# A two-helix minibinder against a Streptomyces SMI1/KNR4 family protein

The binder covers a surface of loops and neighbouring strands on its target, an SMI1/KNR4 family protein from Streptomyces. This surface offers a pair of glutamates, a glycine-proline turn and two loops that each carry a histidine. All structures and effects here come from a computer model's assessment of the interface, and none is measured.

The target sequence: MEVAESWAVIEHWISRNAVAEQLPSGASVVEMDELQEDMPVHIPQDLRSSLRRHNGTGETEIIPPAFTLWGTRRILSEYVSEPFQSERVYIPIGSMGPNVLAVDSRSDRLARYDPHYGFYAREEEVFSSSFGDILAAVATAISGSSSTLHVSPNEAWRATKGVGHAEGYLVWEDS

The starting binder, 65 residues long: MTYKEWKKERDLRWSKQALERFLRDNPDATEEEAQRMLRIILEFLNLLEDFDDVFNEIAPEYLGR

The predicted pose of the binder on its target:
């Protein structure tokens, strides 16, 4: 599933089930050019396509358990700061608490950064696939009435519409 | 409470847990190392305003102060 198709599925679900979520508009050509100009590494095409459709996800926790994606300005500001300044192959793209989701520019595969454990990728986790693949997995999970996203063999998440204080929001529930 | 407030409380709780885990795993950490670790954690969350409250709640037990 291509990035545009994945986003179309996600947008449709949000418009019907999570109406309080507001996805940012896409990054302009100028914003994308400025990002690439200041990064001496390859930006994968799936990440470019996603940023051109949505310049991050704001407060929407689009990737389970609770990752938001960053826009071009936040990506660049984190890229030129520690720890990414010292490990410049990694493009930081979003976070869940202190855990940062990144792209390894050498392989176009995802990796994570944790301030305690450093950079890592586990082959059995969806967080070691490409950005396009994780977005497609989200789209697949969100479009099915009972579908779950397996982040690892023993960890699965289901997209729900929030209740109570989370009414109108997308909530990932542990299955 | 609002969903935004709830998420901020969750993020602060995650920050405290992350600092605590660092200090348990690094019993020889200096105060400067603990402060640097917490600064990194809170910068990713855009919660640097809460640095002193988080640090003073967690670090004294581990740093002997």
């Amino acid at each position: 599933m291509e990035v545009a198709e994945s986003w179309a599925v996600i947008e449709h679900w949000i418009s019907r089930n999570a109406v309080a979520e507001q996805l940012p508009s896409g990054a302009s050509v100028v914003e994308m050019d400025e990002l690439q100009e200041d990064m001496p590494v390859h930006i994968p095409q799936d990440l470019r396509s996603s940023l051109r459709r949505h310049n991050g996800t704001g407060e929407t926790e689009i990737i389970p358990p609770a990752f938001t994606l960053w826009g071009t300005r936040r990506i660049l500001s984190e890229y030129v700061s520690e720890p990414f300044q010292s490990e410049r192959v990694y493009i930081p793209i979003g976070s869940m608490g202190p855990n940062v989701l990144a792209v390894d520019s050498r392989s176009d595969r995802l990796a994570r950064y944790d301030p305690h454990y450093g950079f890592y990728a586990r082959e059995e986790e969806v967080f070691s696939s490409s950005f396009g693949d994780i977005l497609a997995a989200v789209a697949t999970a969100i479009s099915g009435s009972s579908s779950t996203l397996h982040v690892s063999p023993n960890e699965a998440w289901r997209a729900t519409k929030g209740v109570g204080h989370a009414e109108g929001y997308l909530v990932w529930e542990d299955s | 409470m609002t969903y935004k407030e709830w998420k901020k409380e969750r993020d602060l709780r995650w920050s405290k847990q992350a600092l605590e885990r660092f200090l348990r795993d690094n019993p020889d950490a200096t105060e400067e190392e603990a402060q640097r670790m917490l600064r990194i954690i809170l910068e990713f969350l855009n919660l640097l305003e809460d640095f002193d409250d988080v640090f003073n709640e967690i670090a004294p037990e581990y740093l002997g102060r």

Along the binder's first helix, Tyr3 and Trp6 meet the target's His165 loop, Lys7 and Arg10 pair with target Glu61, Trp14 covers target Met96 and Gly97, and Phe22 and Asp25 reach target His116. The second helix lies across target Gly97, Pro98 and Pro115. Each candidate is compared with the working design, the best so far, and its swaps are kept only if it improves on that design.

## The target's 97–98 turn and histidine loops

The first candidate combines Phe22Tyr with Leu45Phe, and predicted binding is about the same. Tyr22 rests against target His116 as phenylalanine does, while Phe45 extends the leucine's contact with target Gly97 to Pro98. Elsewhere, contacts are both gained and lost.

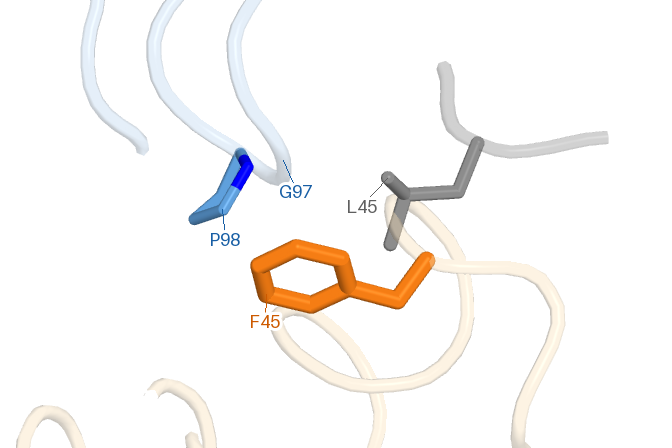
Leu45Phe beside target Gly97 and Pro98, with the old side chain gray, the new one orange and target residues blue. Dashes in these pictures mark polar contacts in a single prediction; a bond that most other predictions lack is treated as absent in the text.

With Tyr3Phe and Arg10Tyr, predicted binding is far weaker. The binder cannot be placed reliably, so only the old contacts offer clues: Tyr3 against target His165, Ala166 and Tyr169, and Arg10 paired with target Glu61. Losing that salt bridge is a plausible cause, though the swaps are not separated.

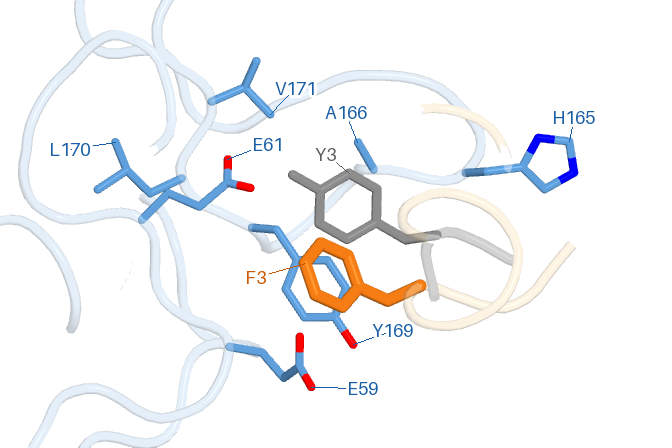
Tyr3Phe among target residues including His165, Ala166 and Tyr169.

Ile41Leu is expected to reduce affinity. Ile41 sits against target Pro98 and Pro115, whereas the leucine variant has no dependable binding geometry. The side chains are equal in size, which suggests that the position of the branch matters against these rigid rings.

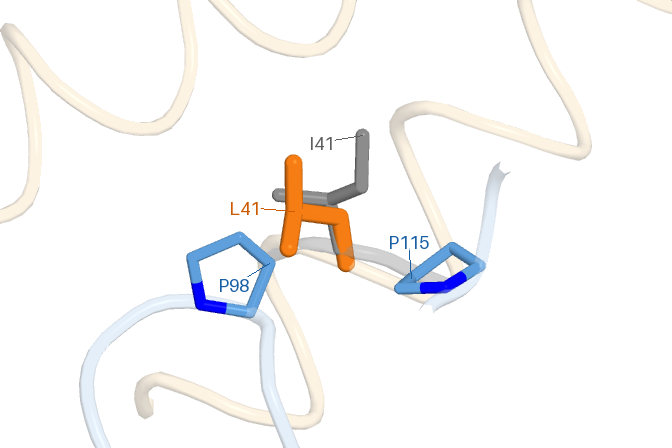
Ile41Leu laid onto the working design's pose, beside target Pro98 and Pro115.

Lys4Asn is predicted to be harmless. Either residue only grazes target Glu59, so the positive charge here probably contributes little.

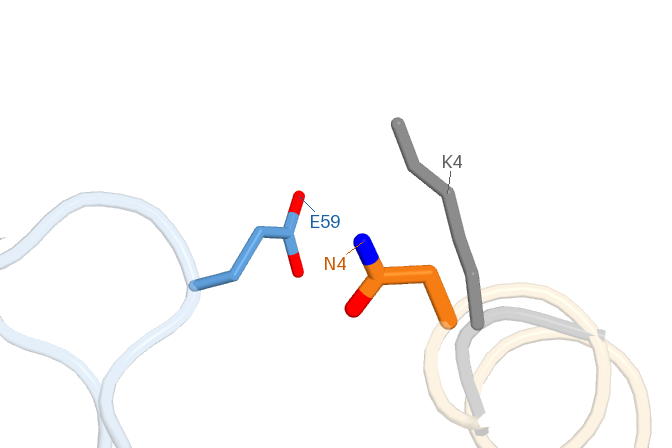
Lys4Asn near target Glu59.

## Binder position 44 and the target's His116 loop

Pairing Phe22Tyr with Phe44Gly makes predicted binding stronger, and this becomes the working design. Position 22 stays against target His116. Phe44 contacts target Glu78, Pro83, Phe84, Val100 and Tyr113, with a backbone hydrogen bond to Arg74; glycine gives all this up and merely brushes target Gly97 and Pro98. The binder shifts, its Met1 backbone bonding to target His165 and its Trp6 gaining target Ala166 and Val171, while Trp14 and Ile41 lose some contact. Removing the ring may let the whole binder settle better, although neither swap can take sole credit.

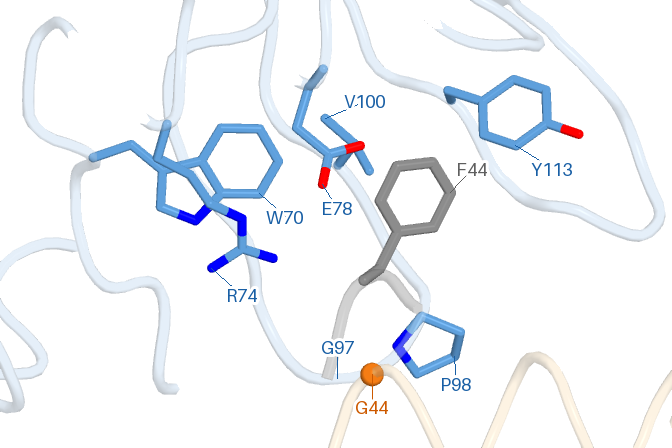
Phe44Gly amid target residues including Arg74, Glu78, Val100 and Tyr113.

Gly44Asn is predicted to be harmful. Asparagine hydrogen-bonds to the backbone of target Gly97, and the backbone bond to target Arg74 returns, but binder Trp6 loses target Ala166 and Val171, and Trp14 loses target Ala66. As with phenylalanine, local contacts here seem to come at the expense of the first helix's fit.

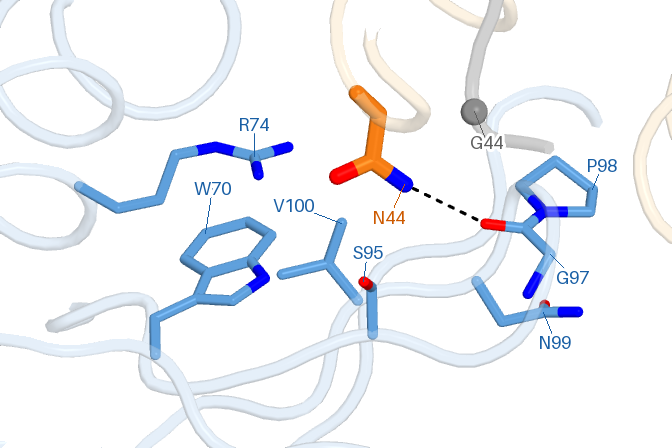
Gly44Asn with nearby target residues including Arg74, Gly97 and Pro98.

The candidate carrying Lys4Pro and Tyr22Phe is expected to be a weaker binder. Position 4 loses its glancing contact with target Glu59, position 22 leaves target His116, and Trp6 slips off target His165. Proline could disturb the start of the helix, or the tyrosine hydroxyl could matter in this pose.

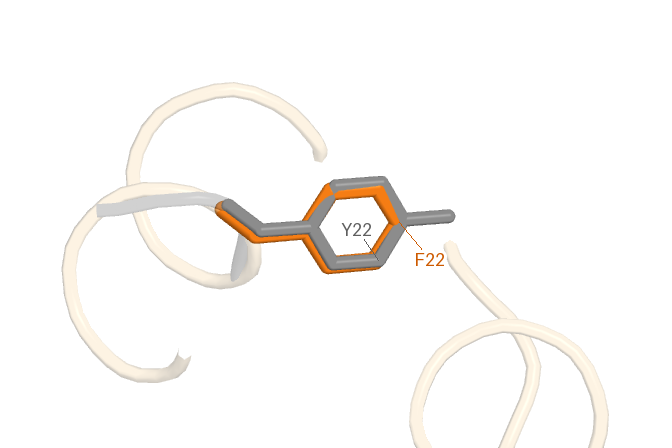
Tyr22Phe with the old binder laid onto the new pose, and no target residue close enough to draw.

Together, Asn26His and Glu43Lys weaken predicted binding. Histidine does not replace Asn26's hydrogen bond to target His116; binder Asp25 also loses its bond to target Tyr117, and Trp6 its contact with target Val171. Position 43 makes no lasting contact either way, though its charge reversal could act indirectly.

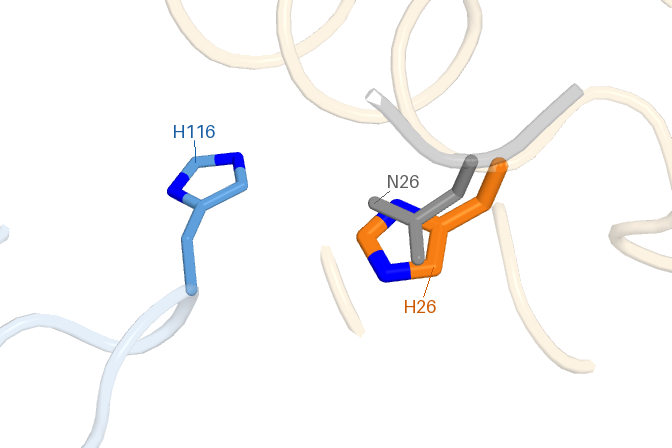
Asn26His beside target His116.

## The target's Glu59 and Pro115, and the binder's N-terminus

Lys7Gly with Ile40Leu is expected to reduce affinity sharply. In the working design, Lys7 forms a salt bridge with target Glu59 and Ile40 leans on target Pro115; the candidate yields no trustworthy placement. Glycine removes a charge and tends to loosen helices, while leucine changes the packing shape, so either could be responsible.

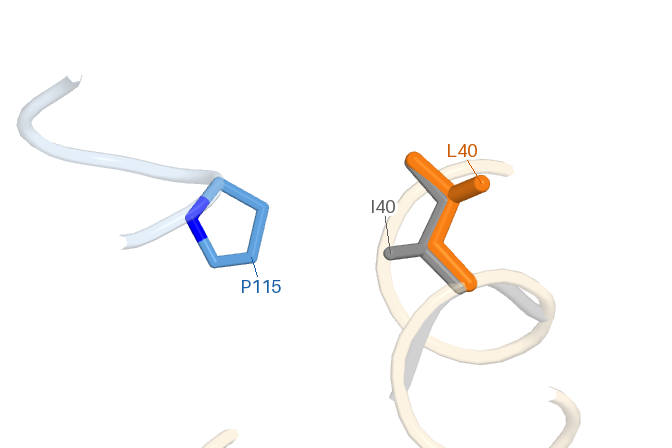
Ile40Leu laid onto the working design's pose, next to target Pro115.

Lys4Arg leaves predicted binding essentially unchanged. Lysine only skims target Glu59 and arginine finds no regular partner, consistent with a peripheral position.

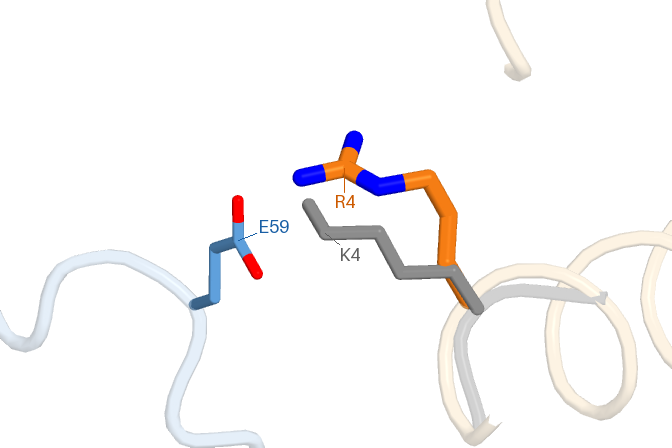
Lys4Arg near target Glu59.

Thr2Ser and Tyr3Phe are predicted to be harmless together. Residue 2 remains at the fringe of target His165, and Phe3 keeps the tyrosine's contacts with target Ala166 and Tyr169. The hydroxyl looks dispensable, which points toward Arg10Tyr as the trouble in the earlier pair, albeit on a different background.

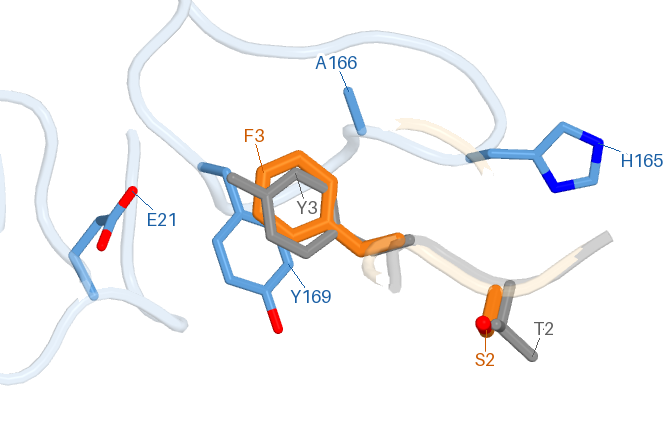
Tyr3Phe and Thr2Ser with target Glu21, His165, Ala166 and Tyr169.

## Target Pro98 and the edges of the interface

Ala18Met is predicted to be helpful and joins the working design. Alanine makes no consistent contact, whereas methionine reaches from the first helix to target Pro98. Its long, flexible, nonpolar side chain probably fills space beside the proline ring.

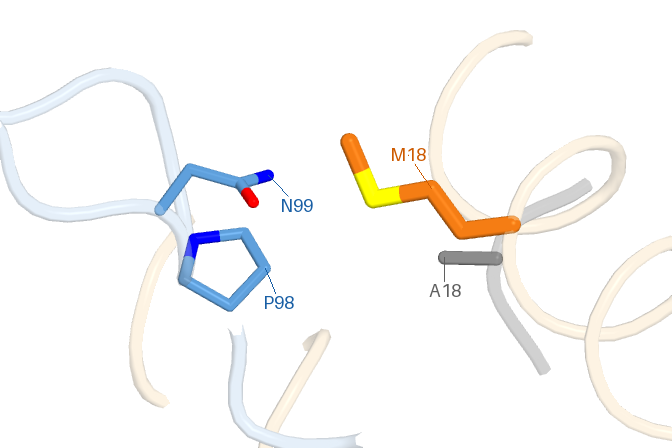
Ala18Met beside target Pro98 and Asn99.

For Met1Gln with Asn26Leu, expected affinity holds level. Gln1 preserves both the packing and the hydrogen bond with target His165, the latter made by the binder's backbone. Leu26 trades a hydrogen bond to target His116 for nonpolar contact, so that bond appears replaceable.

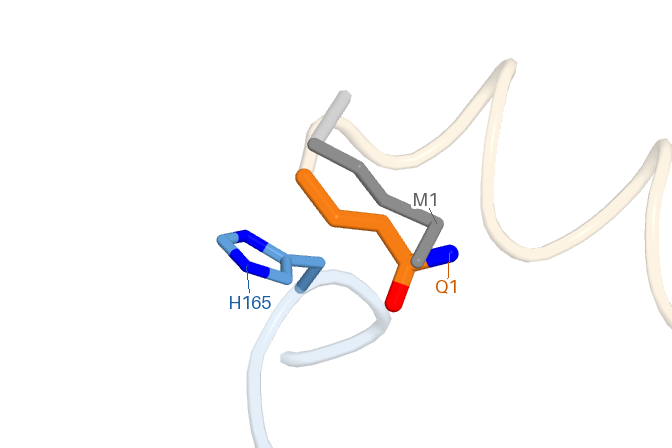
Met1Gln next to target His165.

Arg21Leu is predicted to be neutral. Both side chains make only marginal contact with target Tyr117, and binder Asn26 loses its bond to target His116 without evident cost.

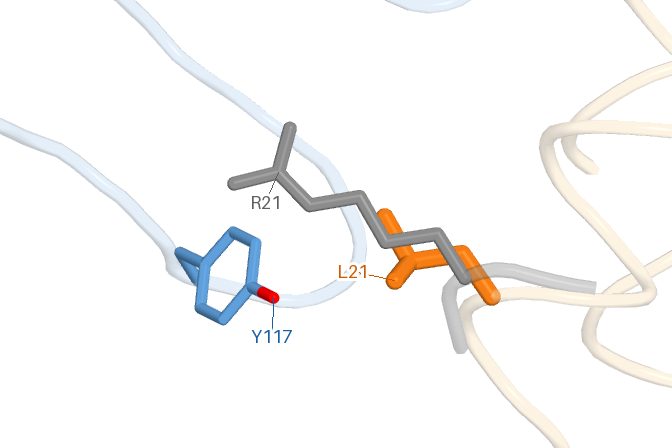
Arg21Leu near target Tyr117.

Asn26Thr with Leu45Phe is expected to enhance affinity, and both swaps are carried forward. Thr26 has just a light contact with target His116 in place of the hydrogen bond, while Phe45 covers target Pro98 as well as Gly97. Binder Lys7 also pairs with target Glu59, and Asp25 settles against target His116. A flat ring should suit an exposed glycine-proline turn. Leu45Phe brings no gain in the first candidate, perhaps because bulky Phe44 is still next door there.

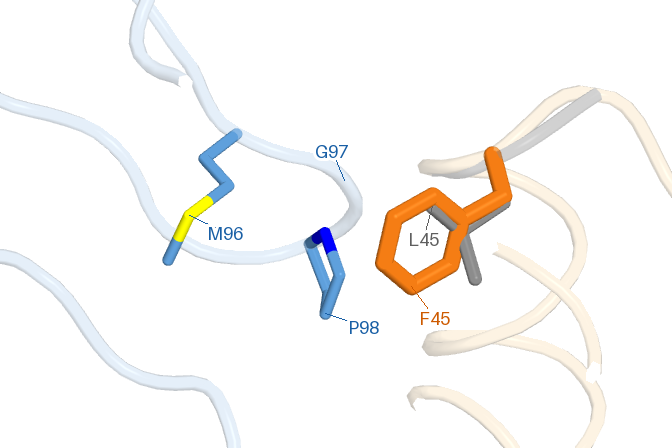
Leu45Phe with target Met96, Gly97 and Pro98.

With Tyr3Lys, predicted binding is about the same. Lysine keeps contact with target Tyr169, presumably through its hydrocarbon stem, but not with Ala166. The salt bridge from binder Lys7 to target Glu59 also disappears, so neither it nor the ring seems essential.

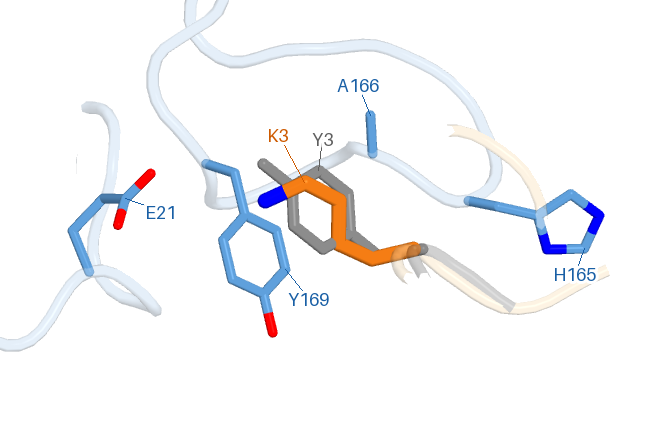
Tyr3Lys among target Glu21, His165, Ala166 and Tyr169.

Lys8Arg with Thr26Asn makes no real difference to predicted binding. Position 8 has no stable target contact, either residue at 26 only brushes target His116, and the Lys7 salt bridge again drops out. Since asparagine can return without apparent cost, Phe45 is the likelier source of the earlier gain.

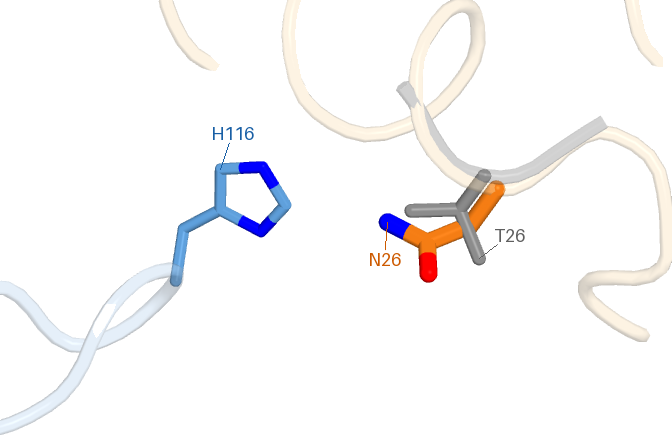
Thr26Asn beside target His116.

## The whole interface

The best design carries Ala18Met, Phe22Tyr, Asn26Thr, Phe44Gly and Leu45Phe. It is expected to be a far stronger binder than the start, and its interface is modelled with confidence.

Its sequence: MTYKEWKKERDLRWSKQMLERYLRDTPDATEEEAQRMLRIILEGFNLLEDFDDVFNEIAPEYLGR

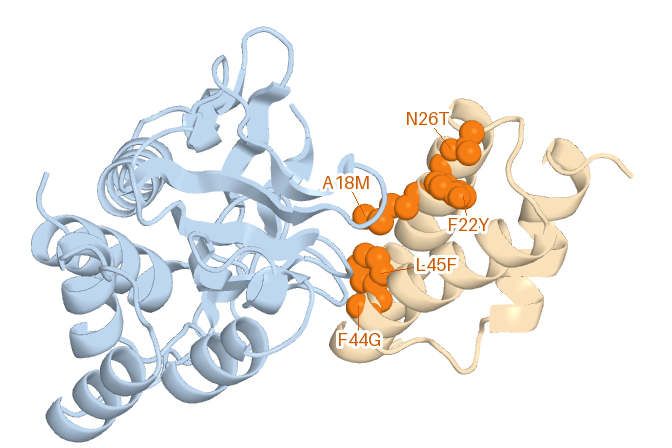
The final complex, with the target pale blue, the binder pale orange and side chains that differ from the start as orange spheres.

The predictions favor nonpolar cover over the target's Gly97, Pro98 and Pro115: a long side chain at binder position 18, isoleucine at 41 and probably an aromatic ring at 45, with Met37 and Ile40 alongside. At binder position 44 they favor glycine, even though larger residues make more local contacts.

Along the first helix, the favored designs keep Trp6 against the target's His165 loop, Trp14 on target Met96, Lys7 and Arg10 facing the glutamates, and Tyr22 and Asp25 at target His116, though none of these is tested alone. Binder positions 1 to 4, 8, 21 and 26 accept at least some substitutions.

The predictions argue against leucine at 41 and asparagine at 44. Paired swaps add less certain warnings against proline or glycine early in the first helix, removing the charge at 10, leucine at 40, and histidine at 26 together with lysine at 43.